# Side-chain edits to a minibinder against a Kosakonia DUF7480 protein

## The surface covered by the binder

The binder covered a patch of β-sheet on a DUF7480 domain-containing protein from Kosakonia, together with a proline-rich loop and a short helix leading into another loop. This surface mixed nonpolar side chains with charged ones. The target sequence may represent only one domain of the protein.

Target sequence: MKKMVLVGLSVLSLAACHQNPQPPQLRAKAVANADNVCVLVQPEGDEKVAIVKIAEVGDPQNALEKYDINDTAASSDTCMPTYGYKFEKGHSYNFTVYLDSDEKREKAIIPSSRIFSVGFAVRDNNGNTEIFSDN

Starting binder sequence: GLSKRERREIEIYFRALFDQYVQERLQRIERRLSNDDDDDDAEEYLQALLERYVRQFDQFLEEYLDQYSKDDLYYLFNQFLQRLQ

Predicted structure:
Amino acid sequence: MKKMVLVGLSVLSLAACHQNPQPPQLRAKAVANADNVCVLVQPEGDEKVAIVKIAEVGDPQNALEKYDINDTAASSDTCMPTYGYKFEKGHSYNFTVYLDSDEKREKAIIPSSRIFSVGFAVRDNNGNTEIFSDN
Amino acid sequence: GLSKRERREIEIYFRALFDQYVQERLQRIERRLSNDDDDDDAEEYLQALLERYVRQFDQFLEEYLDQYSKDDLYYLFNQFLQRLQ
């Protein structure tokens, strides 16, 4: 009888949940670098940048998604690539970075895939670019 | 089927979810085991369990990733996590 209660809970999660689960998203940092936006993450070991996604808040068609990134070693000192995406003053964006580690995956070390994100607004402060993030 | 881009994204996304779920489960098991000064046996057991879960997840990806829609894969993945042994 007690084992049947566990099966019942599994059925209820099917019926009650319409939304897909979300992995943890670690916090990236967005800062101004001259008149540009720099997004920084904290890689571990041999993590490489696997996917970059940038989207404007409130305008989902203004988005960039870059896949098949095979050669970009991640570094905490290096801005994430933006692939020519234009950040405009007075607008807000979401920036998401997927990191993947071949070494951790091969050695069964978790987590071997991590996701960083940051939402930020780009503002004009007396001619200078200012970044305001939800950190 | 999934596009090549969708496949790569879903693989990484599911692995991040799997890693978190398994980490939380192993931490609960570790708390039940770690009242003993000889933690080497407990650590070895937990490592073996982790390796088994990773093999099951890799088998899930190999078997299902190319055969189902994105929405169906999320449903199947949730069932996979709940049935991990």

All structures and binding outcomes described here were predicted by computation, and none was measured in an assay.

The binder was an 85-residue minibinder with three helices. The first lay across the patch and made most of the contacts, while the other two touched its edges. A script chose the edits, and each candidate was built from and compared with the working design, meaning the best design up to that point.

## The middle of the first helix and its surroundings

The first candidate carried Ala16Pro and was predicted to bind far more weakly. In the starting design, the binder's Ala16 rested against target Pro23 and Ile115 from the middle of the first helix. With proline there, the binder could not be placed reliably on the target. Proline lacks the backbone NH needed for helical hydrogen bonding, so it probably distorted the helix that carried most of the interface.

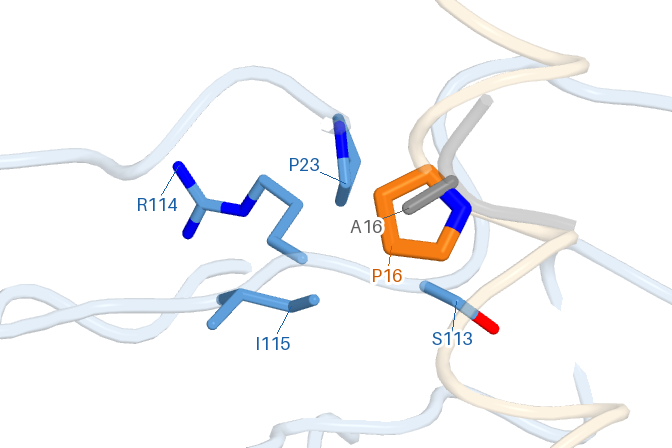
Ala16Pro is laid onto the earlier design's pose near target Pro23 and Ile115, with the old side chain in gray, the new one in orange and target residues in blue. In every panel, a dashed line is a polar contact in that particular model; only those that persist from model to model count as bonds in the text.

Ala16Glu was also predicted to be very harmful. The alanine's contacts with target Pro23 and Ile115 gave way to an uncertain binding arrangement. Glutamate is well tolerated in helices, so the likelier difficulty was its charge, which would have had to shed water between nonpolar side chains.

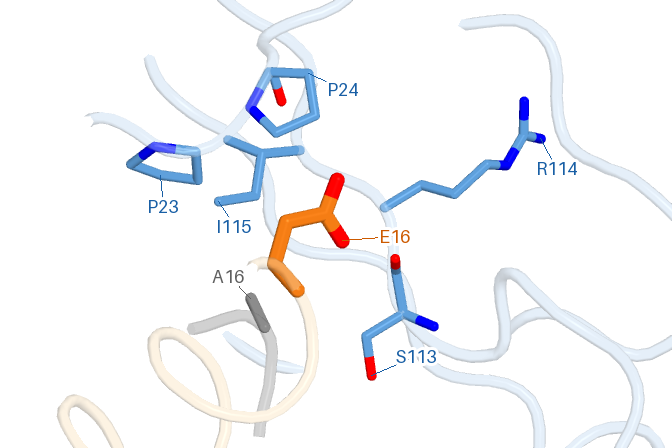
Ala16Glu is shown with target Pro23, Pro24, Ser113, Arg114 and Ile115.

Arg15Lys and Ala16Gln were tried together, and predicted binding was much weaker. The binder's Arg15 had lain against target Arg105 and Ser113, despite sharing a positive charge with the former. No dependable complex emerged for the candidate. Lysine kept the charge but lacked arginine's flat guanidinium group, while glutamine brought a polar amide to the nonpolar site at position 16. Either change could have been responsible.

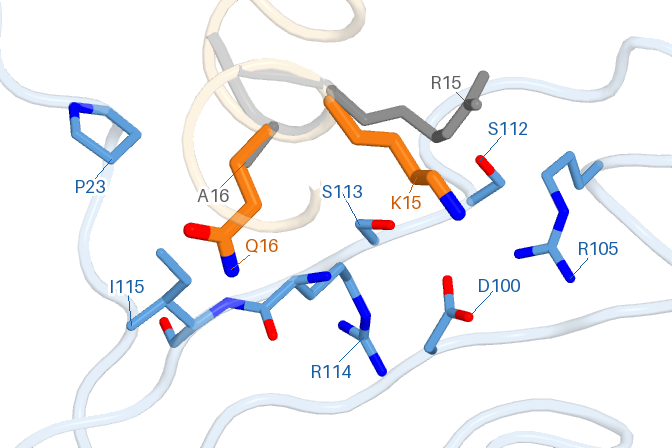
Arg15Lys and Ala16Gln are laid onto the earlier design's pose near target Pro23, Arg105, Ser113 and Ile115.

With Val22Thr, the binder was predicted to bind worse. Val22, farther along the first helix, had sat against target Ile110, whereas threonine only grazed it. The two side chains are similar in shape, but threonine has a hydroxyl in place of a methyl group. The result suggested that Ile110 was better covered by a fully nonpolar partner.

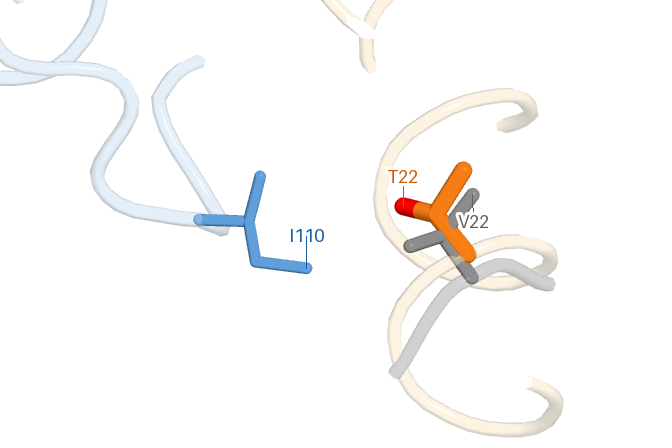
Val22Thr is shown beside target Ile110.

Predicted binding was weaker for Arg15Tyr as well. The tyrosine lay against target Arg105 and hydrogen-bonded to it, removing the close approach of like charges, and the binder's Tyr74 gained contact with target Pro21. However, the arginine's contact with target Ser113 disappeared. That loss may have mattered, but the contacts did not clearly explain why an apparently better charge match fared worse.

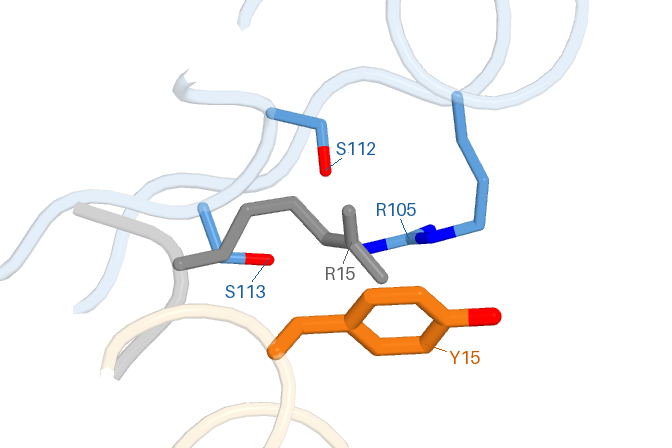
Arg15Tyr is shown with target Arg105, Ser112 and Ser113.

The candidate combining Ala16Gly and Leu50Ile was predicted to bind much worse. Ala16 had met target Pro23 and Ile115, and Leu50, on the binder's second helix, had met target Ile110. After the edits, the position of the binder was uncertain. Glycine removed the methyl group at position 16 and tends to loosen helices, while isoleucine changed the branching at position 50. Their effects could not be separated.

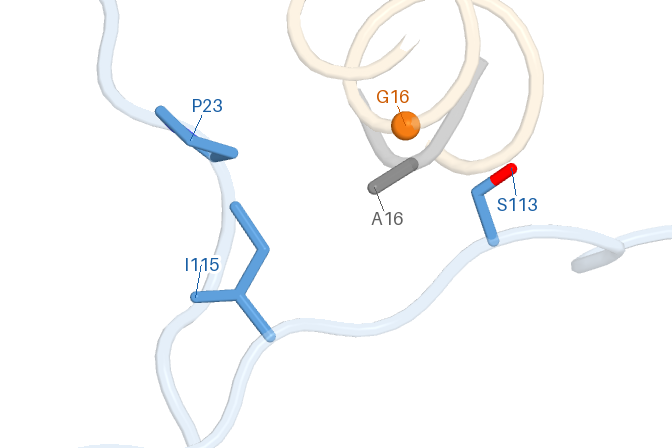
Ala16Gly is shown with target Pro23, Ser113 and Ile115.

Gln47Phe together with Gln79Val was predicted to be harmful. Gln47, on the second helix, had brushed target Lys107 and Ala108, and the phenylalanine made no lasting contact. Position 79, on the third helix, did not engage the target with either side chain. Replacing polar residues with nonpolar ones that found no partner may have been unfavorable, although such small contact changes offered little explanation.

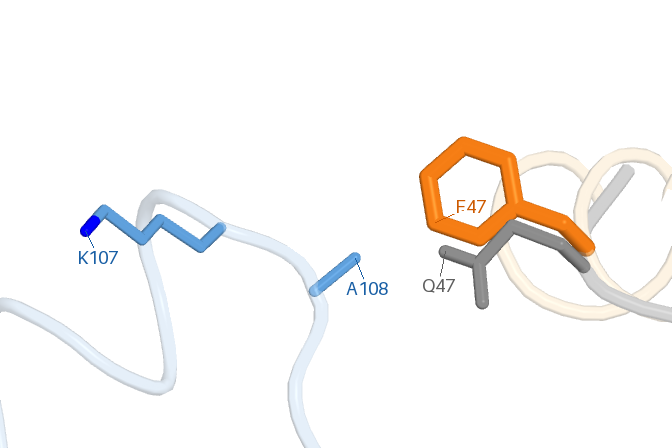
Gln47Phe is shown near target Lys107 and Ala108.

The Ala16Val candidate was predicted to bind more tightly. Valine retained the alanine's contacts with target Pro23 and Ile115 and also reached Pro24 and Ser113. Its added methyl groups appeared to fill space that alanine had left open, without burying a polar group. This reading was consistent with the poor outcomes of the glutamate, glutamine and glycine candidates, while proline had its own backbone problem. Ala16Val was carried forward into the working design.

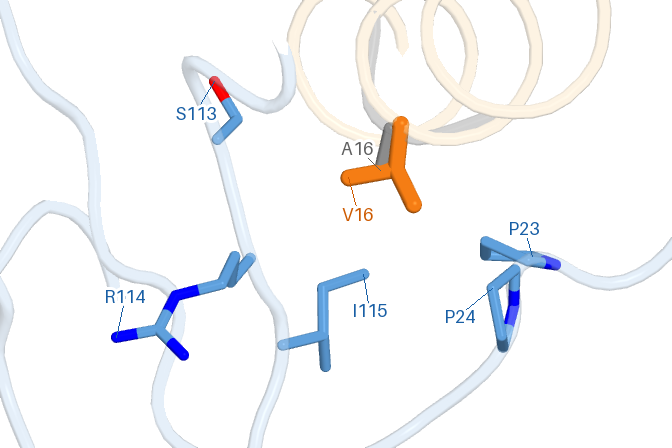
Ala16Val is shown with target Pro23, Pro24, Ser113, Arg114 and Ile115.

## Along the first helix and out to the rim

For Arg5His combined with Tyr13Lys, predicted binding was much stronger. Near the start of the first helix, histidine lay against target Tyr67, as arginine had. The binder's Tyr13 had touched target Pro23, Tyr98 and Ile115, and the lysine stayed against Pro23 and Tyr98 but did not reach Ile115. Elsewhere, the binder's Arg8 lost contact with target Ile51.

The improvement therefore came with no evident gain in contacts, and its cause remained unclear. Lysine's flexible hydrocarbon stem may have fitted more easily than a rigid ring, or the compact histidine may have suited Tyr67, but neither edit was tested alone. Both joined Val16 in the working design.

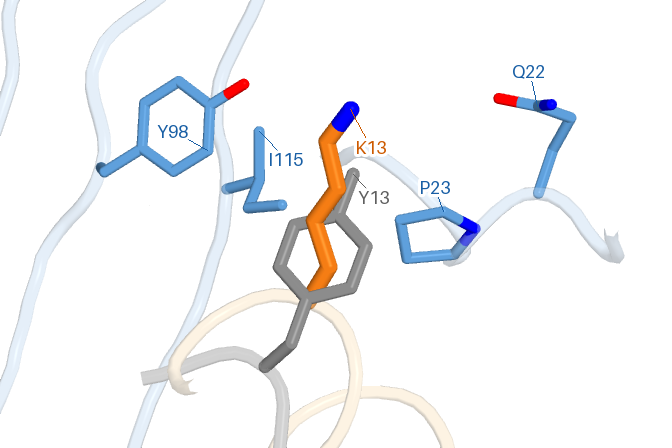
Tyr13Lys is shown with target Gln22, Pro23, Tyr98 and Ile115.

Glu30Arg and Gln47Arg, made together, were predicted to be harmless but brought no clear gain. Position 30 stayed clear of the target before and after. At position 47, the glutamine's light touch on target Lys107 and Ala108 became hydrogen bonding from arginine to their backbone. Such bonds at an exposed rim compete with water, which may explain why they added little. The working design was unchanged.

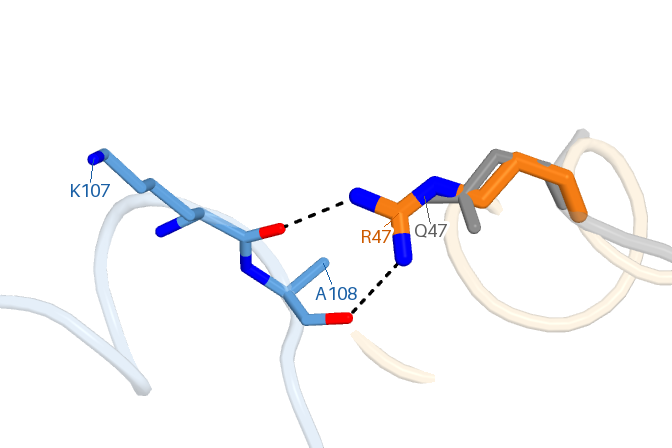
Gln47Arg is shown with target Lys107 and Ala108.

A candidate with Val16Gln and Asp19His was predicted to bind far more weakly. In the working design, Val16 nestled among target Pro23, Pro24, Ser113, Arg114 and Ile115. Asp19, one helical turn on, lay against target Ile110 and Pro111 and hydrogen-bonded to the backbone of Ser112. The candidate had no trustworthy placement on the target. It had both made the central nonpolar residue polar and removed the neighboring carboxylate, so neither edit could be blamed alone.

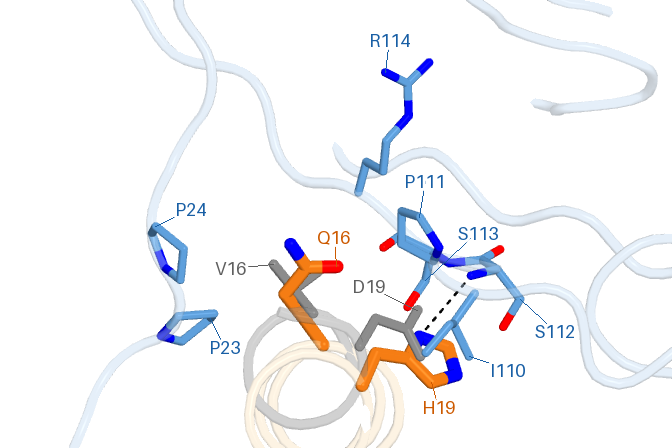
Val16Gln and Asp19His are shown with target Pro23, Pro24, Ile110, Pro111, Ser112, Ser113 and Arg114.

Val22Ile left predicted binding about the same and was not retained. Isoleucine rested on target Ile110 just as valine had. Taken with the threonine result, this suggested that position 22 needed nonpolar character but gained nothing from an extra carbon.

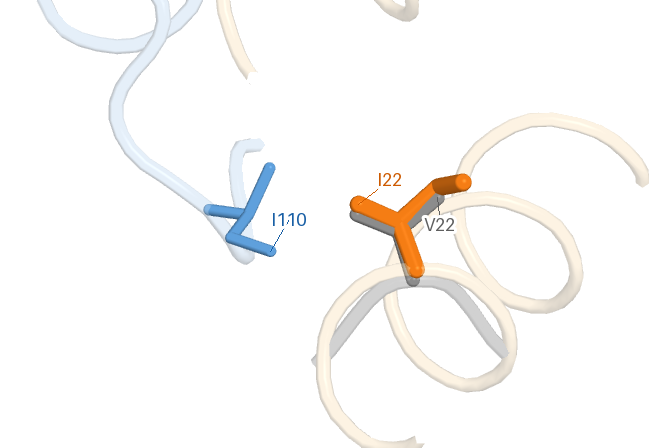
Val22Ile is shown beside target Ile110.

Gln82Ile was predicted to be harmless. Neither glutamine nor isoleucine at this position, near the end of the third helix, held a consistent contact with the target. The added nonpolar surface apparently had nothing to bind, and the working design kept its glutamine.

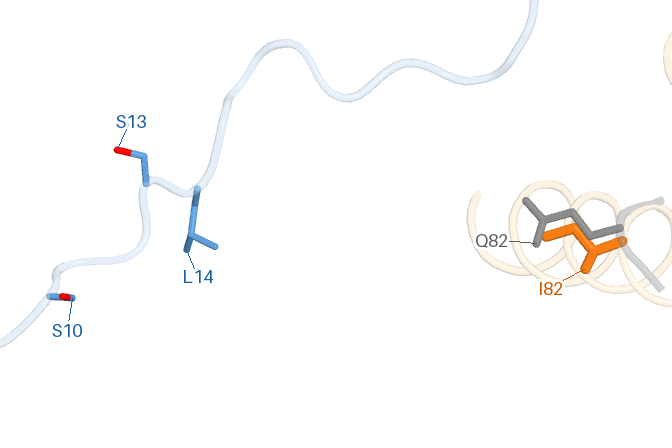
Gln82Ile is shown with target Ser10, Ser13 and Leu14.

When Arg8Met was paired with Arg28Leu, the candidate was predicted to bind much worse. The binder's Arg8 had formed a salt bridge with target Asp100, whereas Arg28, later in the same helix, had no regular partner on the target. The edited binder could not be positioned with confidence. Loss of the salt bridge was the more direct explanation, since methionine is uncharged, but an effect of Arg28Leu on the binder's own fold could not be excluded.

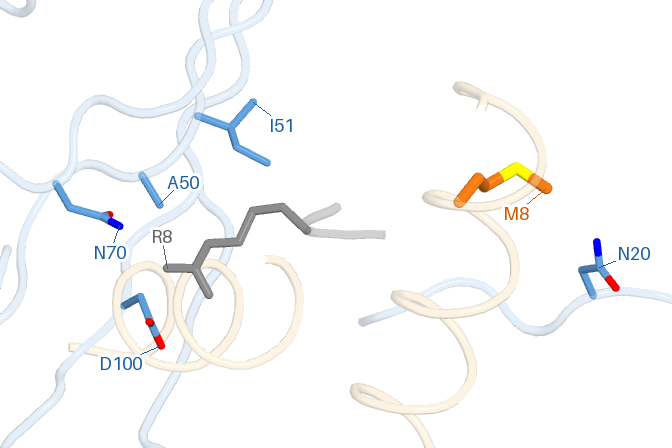
Arg8Met is laid onto the earlier design's pose near target Ala50, Ile51 and Asp100.

## The edges of the patch and the loop around target Ile110

Predicted binding was essentially unchanged by Asn78Trp. On the third helix, Asn78 had only skimmed target Gln19 and Pro21, and the much larger tryptophan made no persistent contact. The asparagine's touch appeared dispensable, and the edit was not carried forward.

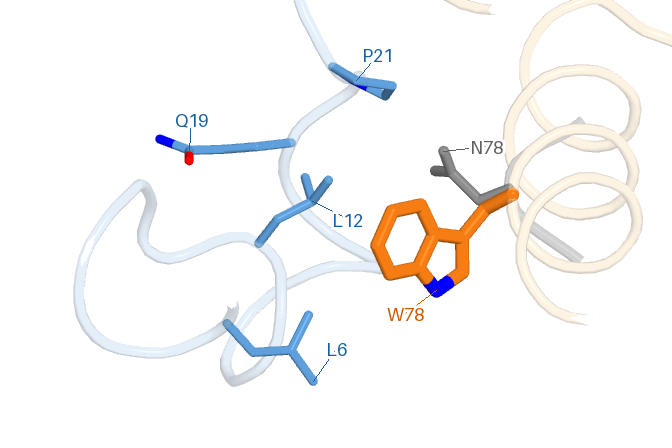
Asn78Trp is shown with target Leu6, Leu12, Gln19 and Pro21.

His5Gln with Tyr75Val was likewise predicted to be neutral. Glutamine took over the histidine's contact with target Tyr67, and position 75, on the third helix, had no stable contact as either tyrosine or valine. An imidazole ring thus did not seem essential at position 5. The working design retained His5 and Tyr75.

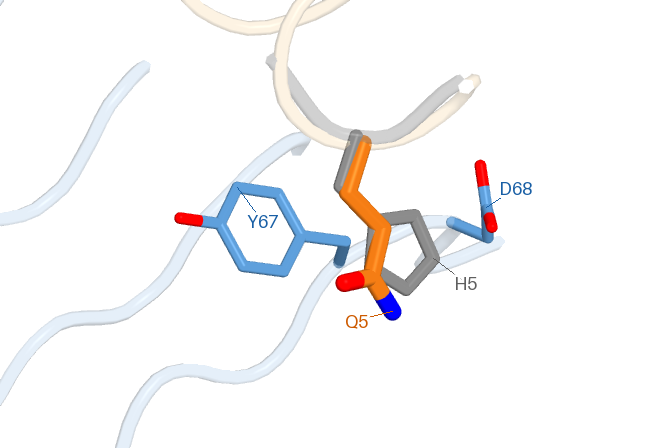
His5Gln is shown with target Tyr67 and Asp68.

The Glu51Arg candidate was predicted to bind about as well as the working design. Both side chains, on the binder's second helix, made only glancing contact with target Ala108. Indifference to a charge reversal suggested that this position faced mostly solvent, and the edit was left behind.

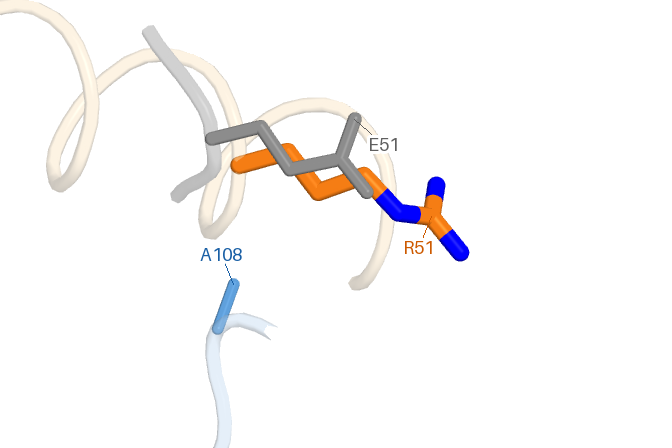
Glu51Arg is shown near target Ala108.

Val54Phe made no clear difference to predicted binding. Val54, on the second helix, had touched target Ala108, and phenylalanine extended this to Arg105, Ile110 and Ser112. The binder's Arg15 also gained contact with target Ser112, its Asp19 gained a hydrogen bond to that serine, and its Leu50 reached target Ala108. The contacts did not explain why this broader coverage yielded no benefit, though fitting the ring may have carried an offsetting cost. Val54 stayed in the working design.

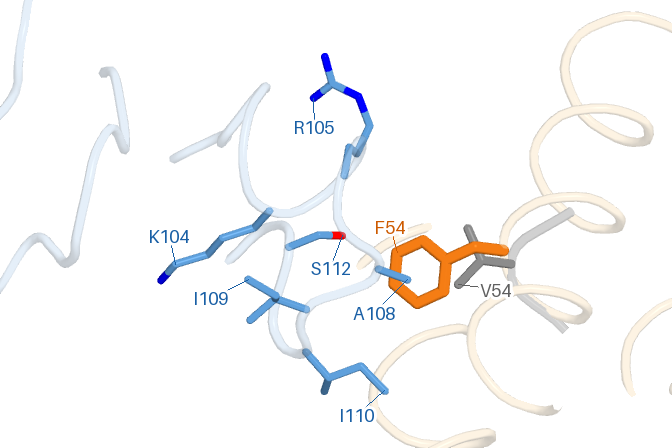
Val54Phe is shown with target Arg105, Ala108, Ile110 and Ser112.

Asp19Lys was predicted to be severely harmful. The aspartate had fitted against target Ile110 and Pro111 while hydrogen-bonding to the Ser112 backbone, and with lysine no reliable complex was obtained. A short carboxylate can accept a hydrogen bond from a backbone NH, which lysine's long, positive side chain cannot. This edit was made alone, so it showed the importance of Asp19 more directly than the earlier histidine candidate, which had also lacked the carboxylate.

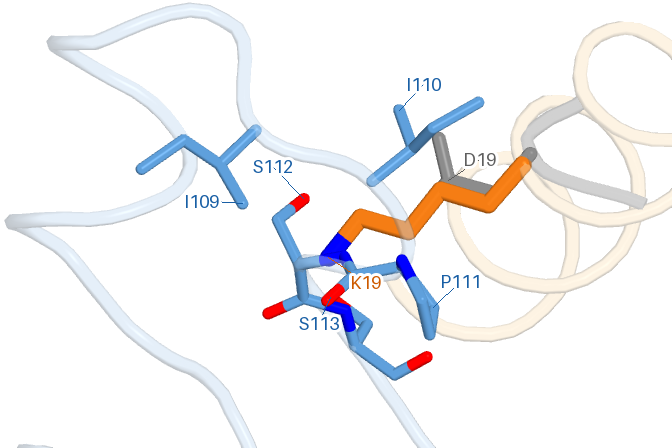
Asp19Lys is laid onto the earlier design's pose near target Ile110, Pro111, Ser112 and Ser113.

## The interface as a whole

The best design overall carried Arg5His, Tyr13Lys and Ala16Val. It was predicted to bind far better than the starting design, and its interface was modelled with confidence.

Final binder sequence: GLSKHERREIEIKFRVLFDQYVQERLQRIERRLSNDDDDDDAEEYLQALLERYVRQFDQFLEEYLDQYSKDDLYYLFNQFLQRLQ

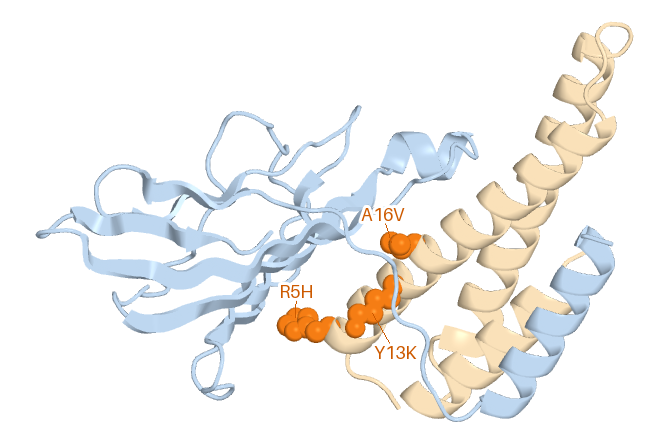
The final complex is shown with the target in pale blue, the binder in pale orange and the side chains that differ from the start as orange spheres.

The predictions favored an unbroken first helix with a compact nonpolar side chain at binder position 16, where valine fitted best among those tried between target Pro23, Pro24 and Ile115. They also favored aspartate at position 19 against the target Ser112 backbone, valine or isoleucine at position 22 against target Ile110, and arginine over tyrosine at position 15. Keeping Arg8 opposite target Asp100 was supported by a paired edit only. His5 and Lys13 were favored as a pair, although glutamine also appeared acceptable at position 5.

Other contacts in the final model were never varied. The binder's Lys4 and Glu9 formed salt bridges with target Asp68 and Lys53, respectively, Glu9 and Ile12 met target Ile51 and Tyr98, and Leu17 and Gln20 lay along the proline-rich loop.

The predictions argued against proline or glutamate at position 16 and, less directly, glycine or glutamine there. They also disfavored lysine at position 19 and threonine at position 22. Added bulk, charge or hydrogen bonds on the second and third helices brought no predicted gain, so the favored design relied on a close fit along the first helix.